# Substitutions in a minibinder against an epoxide hydrolase

Target, an epoxide hydrolase from Hypocreomycetidae: MADNFKPFREPKVGRELIIDQNVFIERILPGSIVRQLSEEEMTEYRRPFLDPASREPLWWFPNEIPVGGQPADVAEMAEKYMTWLFQTELPKLFFWVTPGGTIAEEKAVELMKKLRNTRSVYLGPGVHFVQEDHPRAIGSEISHWLPLFS

Starting design, an 85-residue minibinder: SLSLEERVVGALREGRREAVENGGSSVRPIRDGDVVLPILHVGDVILVIFFPADDPLAKDEKDSEKKFSEILFAFYLYVFSSSSS

Predicted starting complex, target first:
């Protein structure tokens, strides 16, 4: 993932690609989805980014906050939440794909071992925006897993 | 009168813009009767947590949105921790 984004970090090249050519929406997003998005679906993704100025947050994507650079109070809070998450017996569903784009199968297996009271669901092929490739499977599993009380 | 399945699909689609801006990470809670289920999308995985509606983390809608966002961020940091080494 990091090596594929190296050109986006260079000021002239990165800004031309991300701001002028809208490359994140027009190329990266479709490439992160196994199926082909329809023109209507692409229109919805484009809508918040029609003005080139609105694409500035996407230029920050290759510069997202480094994992190890958090302030101490944020890191402590994150550690407390993960301790809780790995110990809670609240029911959970965990959806994963292969090959993935940013999360290796080994990390998915690690999470499946550490998450308690969790049903793991392998969705099949996927890269990154897995909700676009498997929305019905995700919706169906959630609806069958959770009884409805009114 | 949408089914839960349709509401889940809708929630995933409402998160599209945020997911793009946040590198593929978003949380969309669904409230359905006595349950609250945040859908945490982090990278290539989705984690859904079933909360009773009276759970301290879930019972106040505004406060729970903040708590779910904090859980999402903690999960994001954990998931990507191995990629830095």
């Amino acid at each position: 993932m990091a090596d594929n984004f190296k050109p986006f970090r260079e000021p002239k090249v990165g800004r031309e690609l991300i701001i002028d050519q809208n490359v994140f929406i027009e190329r990266i997003l479709p490439g992160s989805i196994v199926r082909q998005l329809s023109e209507e679906e692409m229109t919805e993704y484009r809508r918040p980014f029609l003005d080139p100025a609105s694409r500035e947050p996407l230029w920050w994507f290759p510069n997202e906050i480094p994992v190890g650079g958090q302030p101490a109070d944020v890191a402590e809070m994150a550690e407390k939440y993960m301790t809780w998450l790995f110990q809670t017996e609240l029911p959970k569903l965990f959806f994963w794909v292969t090959p993935g784009g940013t999360i290796a199968e080994e990390k998915a297996v690690e999470l499946m071992k550490k998450l308690r009271n969790t049903r793991s669901v392998y969705l099949g092929p996927g890269v990154h925006f897995v909700q676009e490739d498997h929305p019905r499977a995700i919706g169906s599993e959630i609806s069958h897993w959770l009884p409805l009380f009114s | 009168s949408l089914s839960l399945e349709e509401r889940v699909v809708g929630a995933l689609r409402e998160g599209r813009r945020e997911a793009v801006e946040n590198g593929g990470s978003s949380v969309r809670p669904i409230r359905d009767g006595d349950v609250v289920l945040p859908i945490l999308h982090v990278g290539d995985v989705i984690l859904v947590i079933f909360f009773p509606a009276d759970d301290p983390l879930a019972k106040d809608e505004k406060d729970s949105e903040k708590k779910f966002s904090e859980i999402l961020f903690a999960f994001y940091l954990y998931v990507f921790s191995s990629s830095s080494s």

The site has three parts. The binder's first helix lies along the target's Pro135 to Ser143 and reaches across to Tyr45 and Phe49. Its third strand pairs, backbone to backbone, with the target's Pro91, Leu93 and Phe95, while the loop just before it meets the target's Gly100 to Ile103. Its second helix covers a largely nonpolar target surface around Tyr81, Met82 and Trp84.

All structures and binding effects here are computed predictions, not measurements. Each variant is made from the best design so far, called the working design, and compared with it.

## F51K

At a quick look, F51K is predicted to hurt binding. The binder's Phe51, on the third strand, rests against the target's Trp84 and Leu90, whereas lysine finds no lasting partner. A flexible, charged side chain is probably a poor replacement for an aromatic ring on this greasy patch. Phe51 stays.

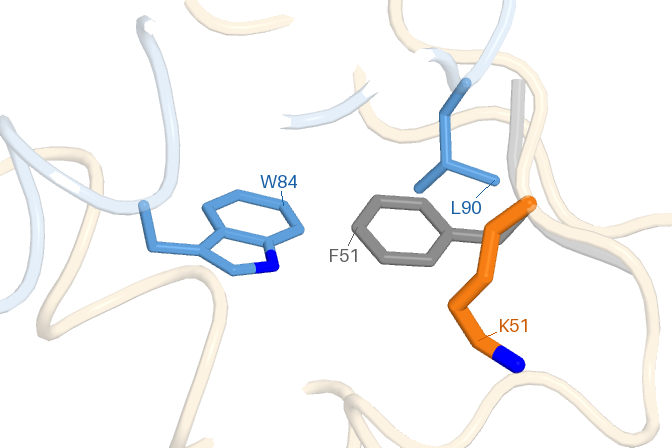
F51K, with the old side chain in gray, the new one in orange, and the target's Trp84 and Leu90 in blue. Throughout, dashed lines are the polar contacts of just the one model drawn; only those that persist from model to model count as bonds in the text.

## F50I

Set against the working design, the F50I variant is predicted to bind about the same. On the third strand, isoleucine keeps the backbone hydrogen bond to the target's Pro91 and the packing against Pro91, Trp145 and Leu146, and it adds Phe149. The ring appears dispensable, but with no clear gain the substitution is not kept.

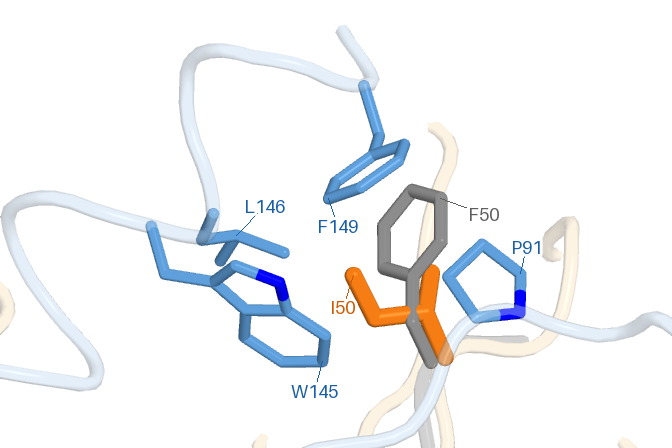
F50I beside the target's Pro91, Trp145, Leu146 and Phe149.

## L12M, L37N and V48L

The variant with L12M, L37N and V48L binds the target far worse in the model. Binder residue 12, on the first helix, loses the target's Gln131 and Ile138, and residue 37, on the second strand, loses the target's Leu146. The larger Leu48 keeps its strand pairing and touches more of the target, but the binder shifts, and its Leu4 and Glu5 lose contacts. Lost nonpolar packing or added bulk could be responsible. None of the three is kept.

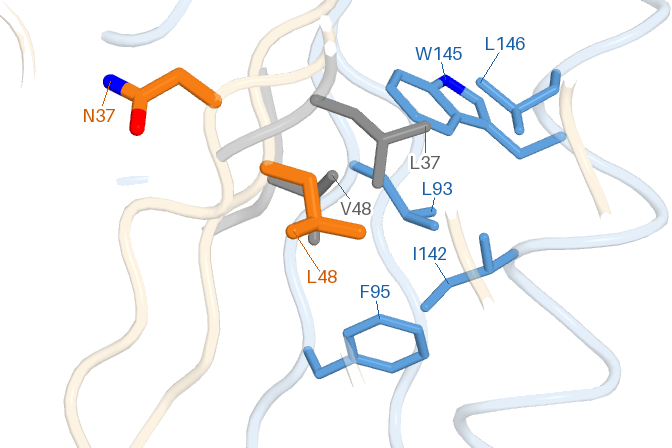
V48L and L37N with the target's Leu93, Phe95, Ile142, Trp145 and Leu146.

## L12R

A first look at L12R suggests that it helps predicted binding. The binder's Leu12 lies against the target's Gln131 and Ile138. Arginine keeps Gln131, exchanges Ile138 for Pro135, and forms a salt bridge with the target's Glu132. The binder's Arg16 also gains a salt bridge, to the target's Glu44.

Arginine can pack with its long stem while pairing charges at its tip. That seems to outweigh both the nearby positive charge of the target's Arg35 and some lost contacts with its Phe129 and Gln131. L12R enters the working design.

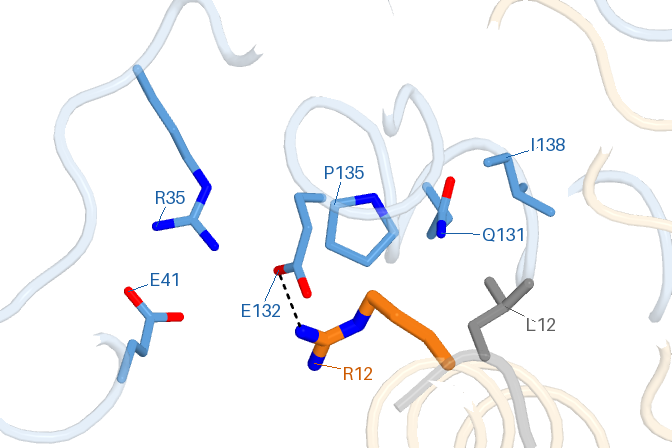
L12R among the target's Arg35, Glu41, Gln131, Glu132, Pro135 and Ile138.

## L4N, I46K and V48L

Compared with the working design, the L4N, I46K and V48L variant is expected to bind much more weakly. On the first helix, Asn4 retains only Leu146 of the target residues that leucine touched. On the third strand, Lys46 still pairs with the target backbone, but its side chain leaves the target's Phe95, Val130, Gln131 and Ile138 for Ile103. The binder's Leu48 adds packing against the target's Phe95. A charge at the mostly nonpolar site of residue 46 is a plausible cost, though it is not tested alone. All three are discarded.

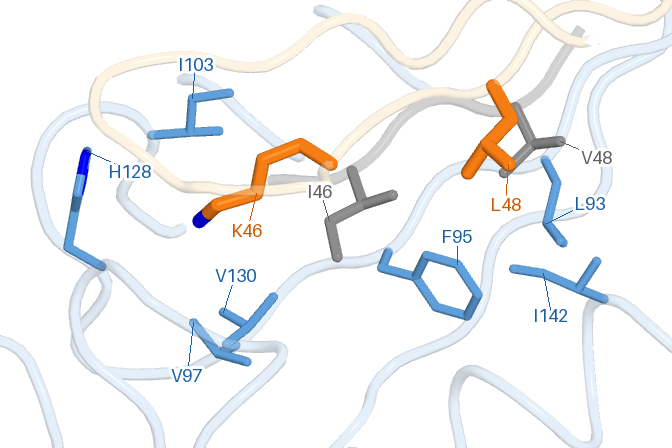
I46K and V48L near the target's Leu93, Phe95, Ile103, Val130 and Ile142.

## D44H, V48I and F50W

The D44H, V48I and F50W variant is predicted to bind the target worse. The binder's loop residue Asp44 hydrogen-bonds to the target's His128 and to the backbone of Gly101, Thr102 and Ile103, a setting that suits a small carboxylate. Histidine makes none of these bonds. The binder's Ile48 adds packing against the target's Leu93, and Trp50 gives up the target's Leu146. The lost hydrogen bonds are a likely cause, but the three effects cannot be separated. The working design is unchanged.

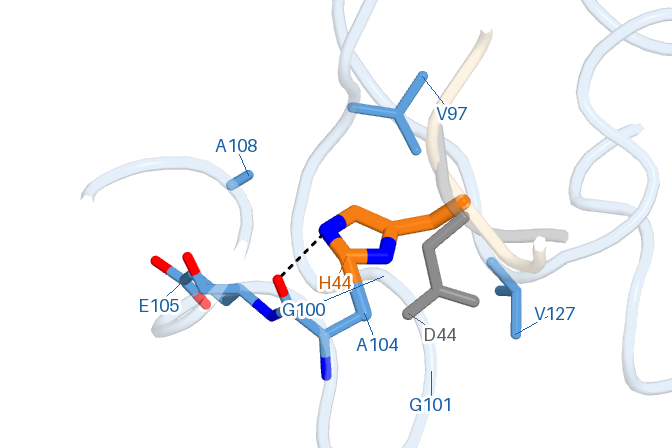
D44H beside the target's Val97, Gly100, Gly101 and Ala104.

## R16S

In brief, R16S seems to hurt modelled binding. From the first helix, Arg16 forms salt bridges with the target's Glu41, Glu44 and Glu132. Serine keeps only the contact with the target's Tyr45. The binder's Arg13 picks up Glu41, but apparently does not make up for the loss at this acidic cluster. Arg16 stays.

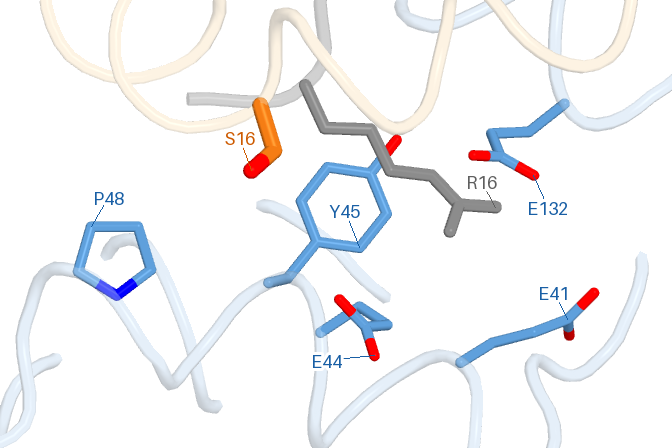
R16S with the target's Glu41, Glu44, Tyr45, Pro48 and Glu132.

## E21L

So, the E21L variant versus the working design: they are predicted to bind about equally. The binder's Glu21, late in the first helix, leans on the target's Phe49 and Pro57, and leucine does likewise. This suggests that the contact depends on the side chain's carbon atoms more than on its charge. E21L is not adopted.

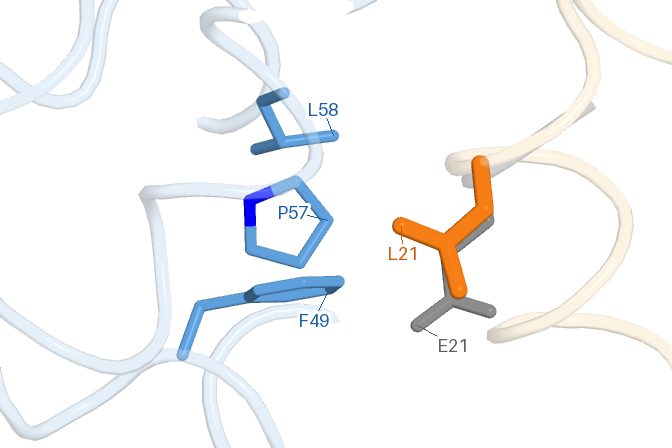
E21L next to the target's Phe49, Pro57 and Leu58.

## E21A, I46L and F50L

The variant combining E21A, I46L and F50L is computed to bind the target worse. The binder's Ala21 loses the target's Phe49 and Pro57 and only grazes Leu58 and Phe61. Its Leu46 keeps the strand pairing but loses the target's Val130 and Gln131, while its Leu50 preserves all of phenylalanine's contacts. Thinner packing at 21 or 46 may explain the decline. The set is dropped.

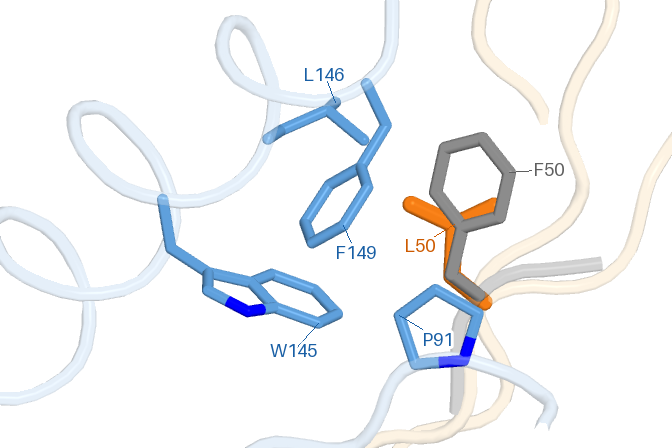
F50L against the target's Pro91, Trp145, Leu146 and Phe149.

## V45I

On a quick pass, V45I looks neutral for predicted binding. In the loop before the third strand, either side chain sits against the target's Phe94, Trp96 and Ile103, so the extra carbon seems to fit without adding much. A new salt bridge from the binder's Glu5 to the target's Arg136 brings no evident benefit. The working design is unchanged.

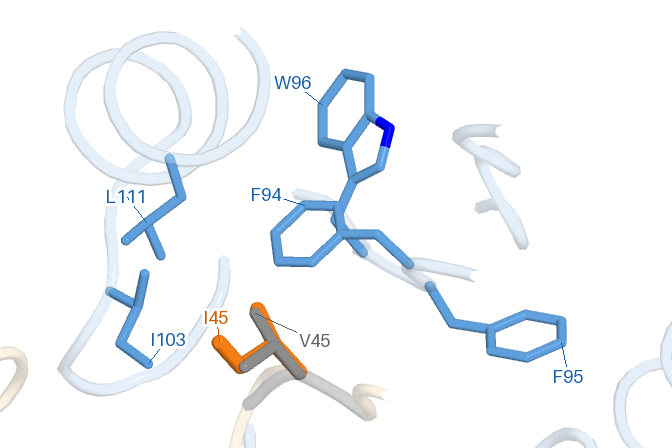
V45I with the target's Phe94, Phe95, Trp96, Ile103 and Leu111.

## E21S

Next to the working design, the E21S variant has weaker predicted binding. Serine only brushes the target's Phe49 and Pro57, where glutamate packs properly. Since leucine is tolerated here, the likely problem is a side chain too short to cover the patch. Glu21 stays.

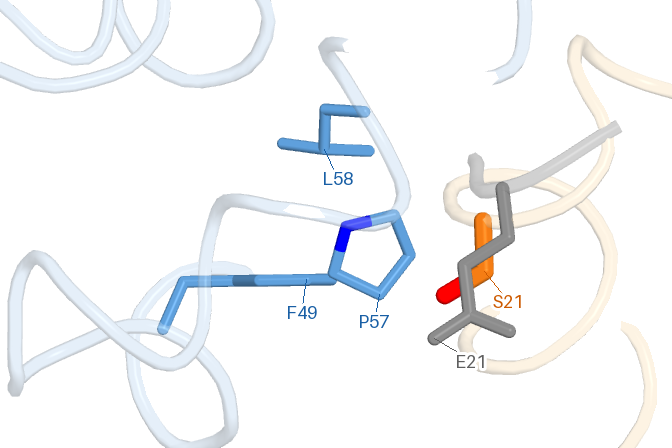
E21S near the target's Phe49, Pro57 and Leu58.

## G23T

The G23T variant is expected to bind the target worse. In the loop after the first helix, threonine keeps glycine's backbone hydrogen bond to the target's His128 and adds a contact with Phe61. Elsewhere, however, the binder's Gly43 loses a backbone bond to the target's Phe129, and its Val8 and Ile39 lose packing. Glycine may allow a loop shape that seats the rest of the binder better, and it is retained.

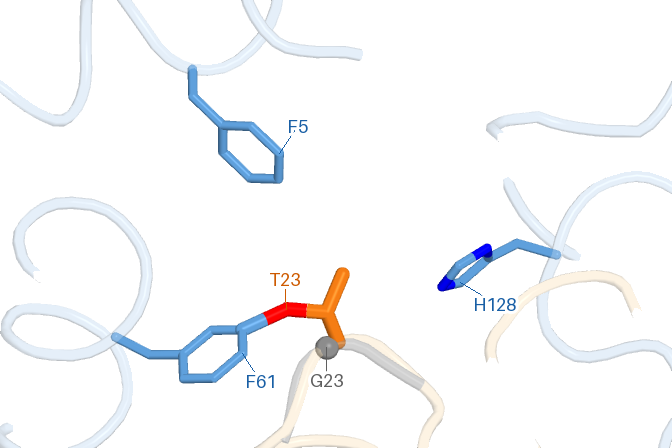
G23T with the target's Phe5, Phe61 and His128.

## H41N, V45I and F50L

Taken together, H41N, V45I and F50L seem to help predicted binding. On the second strand, His41 simply touches the target's Gln131, whereas asparagine hydrogen-bonds to it. The binder's Ile45 and Leu50 keep their predecessors' partners, and its Leu47 gains the target's Leu115. The new bond is an attractive explanation, since V45I alone was neutral, but no variant isolates H41N. All three enter the working design.

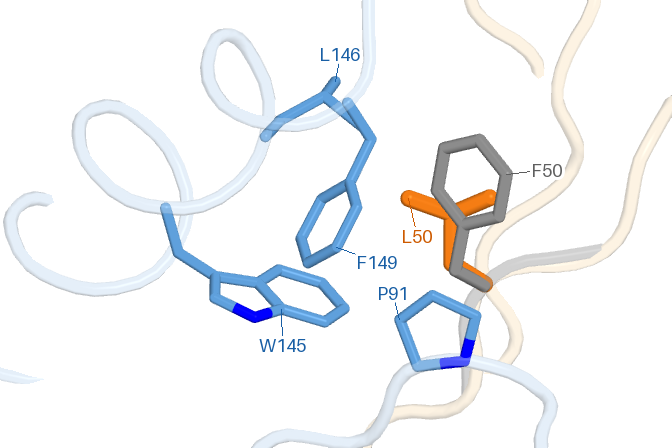
F50L beside the target's Pro91, Trp145, Leu146 and Phe149.

## R12L, R16S and F73R

Weighed against the working design, the R12L, R16S and F73R variant binds about the same in the model. Both first-helix positions lose their salt bridges. In exchange, Leu12 packs against the target's Gln131 and Ile138, and Ser16 hydrogen-bonds to that glutamine. On the second helix, residue 73 trades packing against the target's Val74 for a hydrogen bond to Gln70.

The earlier single substitutions would suggest a loss, so the new contacts may compensate, or the effects may depend on their surroundings. None is carried forward.

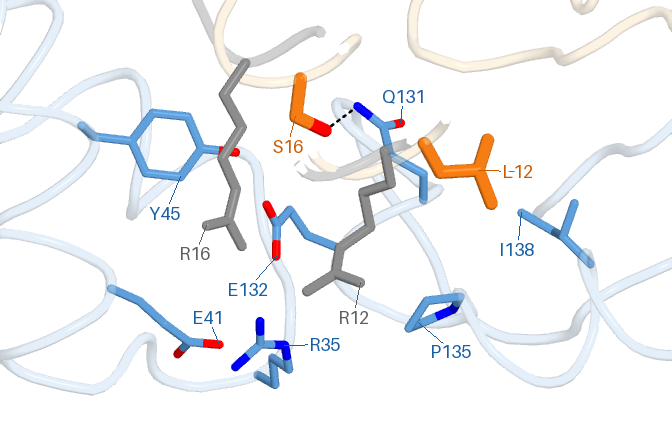
R16S and R12L among the target's Arg35, Glu41, Tyr45, Gln131, Glu132 and Ile138.

## L50I

The L50I variant is predicted to bind the target worse. Both side chains touch the target's Pro91, Trp145, Leu146 and Phe149, and the backbone bond survives, so the contacts do not explain the result. Leu50 stays.

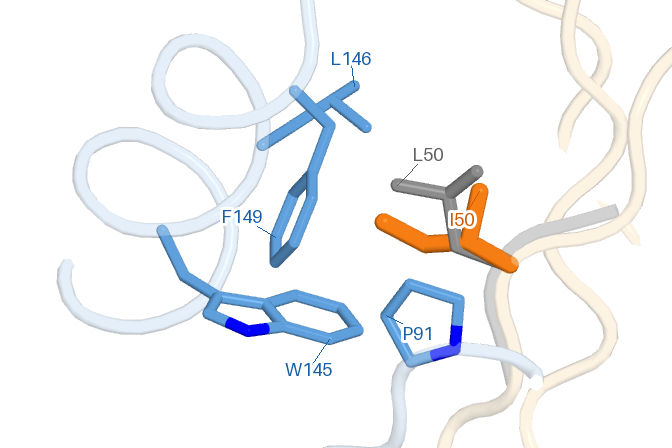
L50I with the target's Pro91, Trp145, Leu146 and Phe149.

## L50A

At a glance, L50A appears neutral for computed binding. Alanine loses the target's Leu146 but keeps Pro91, Trp145, Phe149 and the backbone bond. Bulk therefore seems to matter little here, and size alone cannot account for the isoleucine result. The working design keeps leucine.

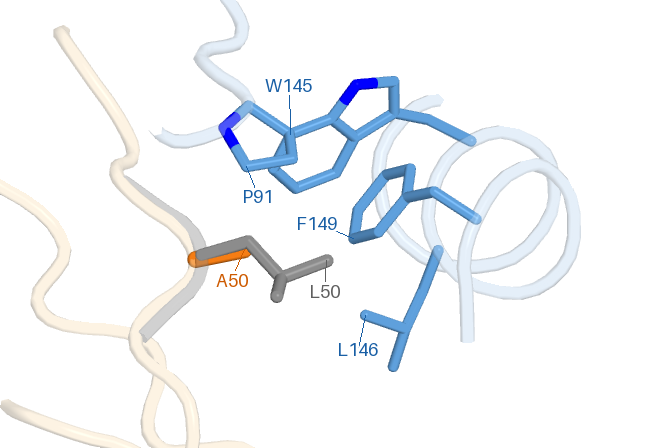
L50A near the target's Pro91, Trp145, Leu146 and Phe149.

## A19M, F73V and F75Q

Relative to the working design, the A19M, F73V and F75Q variant is predicted to bind far more weakly. Beforehand, Ala19 on the first helix touches the target's Phe129. On the second helix, Phe73 meets the target's Val74, and Phe75 meets its Met82, Leu85 and Leu111. The variant cannot be placed reliably on the target, so its contacts are unknown. Crowding at 19 or lost nonpolar packing at 73 and 75 are only possibilities. All three are rejected.

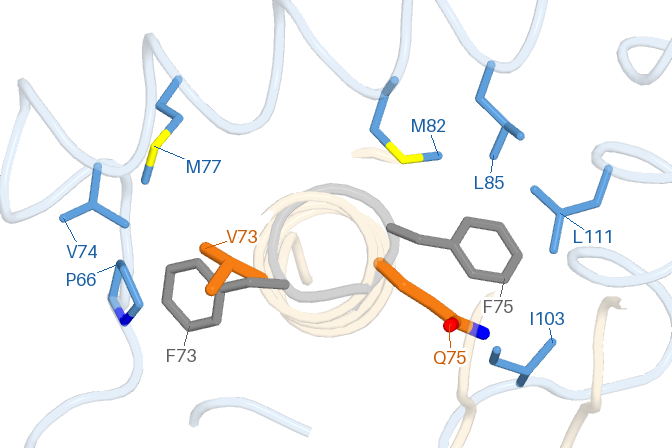
F75Q and F73V with the target's Val74, Met77, Met82, Leu85 and Leu111.

## R16S, D44N and I45V

The R16S, D44N and I45V variant is modelled as binding the target worse. The binder's Ser16 replaces its salt bridges with a hydrogen bond to the target's Gln131. Its Asn44 still bonds to the target loop's backbone but loses His128, and its Val45 loses the target's Trp96. R16S was unfavorable alone and may contribute, although it was tolerated in another combination. None is kept.

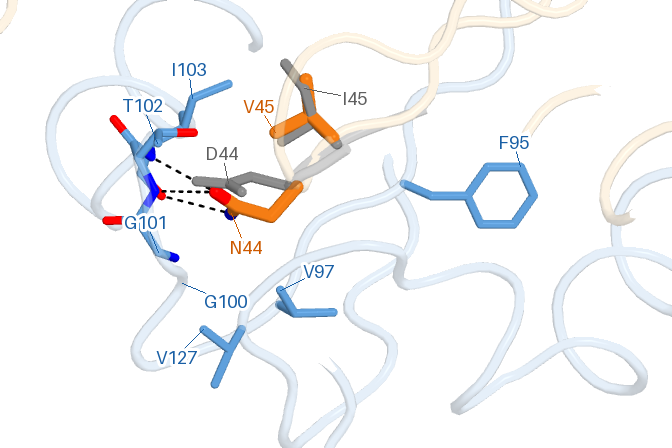
D44N and I45V beside the target's Phe95, Val97, Gly100, Gly101, Thr102 and Ile103.

## The resulting design

The best design carries L12R, H41N, V45I and F50L. It is predicted to bind far better than the starting design, and its interface is modelled with confidence.

Final sequence: SLSLEERVVGARREGRREAVENGGSSVRPIRDGDVVLPILNVGDIILVILFPADDPLAKDEKDSEKKFSEILFAFYLYVFSSSSS

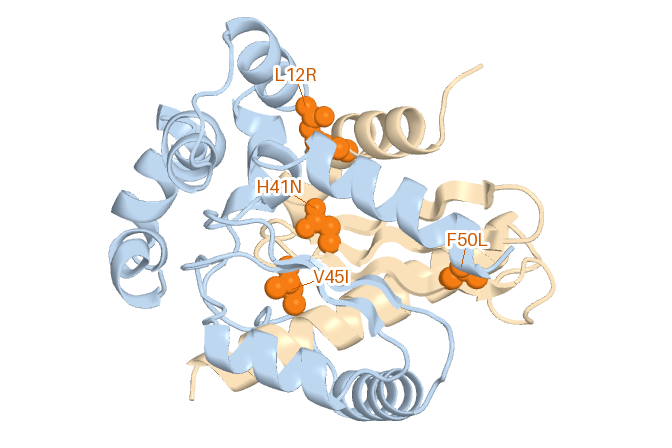
The whole complex, with the target in pale blue, the binder in pale orange, and the side chains that differ from the start as orange spheres.

## What this target wants from a binder

The predictions favor a binder strand that pairs with the target's Pro91, Leu93 and Phe95, with nonpolar side chains from binder positions 45 to 51. Valine or isoleucine serves at 45, and phenylalanine is preferred to lysine at 51. Every variant that changes Ile46 or Val48 fares worse, though always alongside other substitutions. Position 50 needs no ring: alanine matches leucine, while isoleucine falls short of it.

At the polar parts of the site, the predictions favor arginines at binder positions 12 and 16, facing the target's glutamates, although one combination does as well without them. The best design also uses Asn41 to bond to the target's Gln131, and Asp44 to engage the target's His128 and the backbone from Gly101 to Ile103.

Elsewhere they favor glycine at binder position 23 and a side chain at 21 long enough to cover the target's Phe49. A small residue at 19 and phenylalanine at 75 look prudent, on evidence from a combined variant only. The changes to avoid, by these predictions, are putting charged or polar groups on nonpolar patches, shortening 16 or 21 to serine without compensation, and adding bulk at loop positions 23 and 44.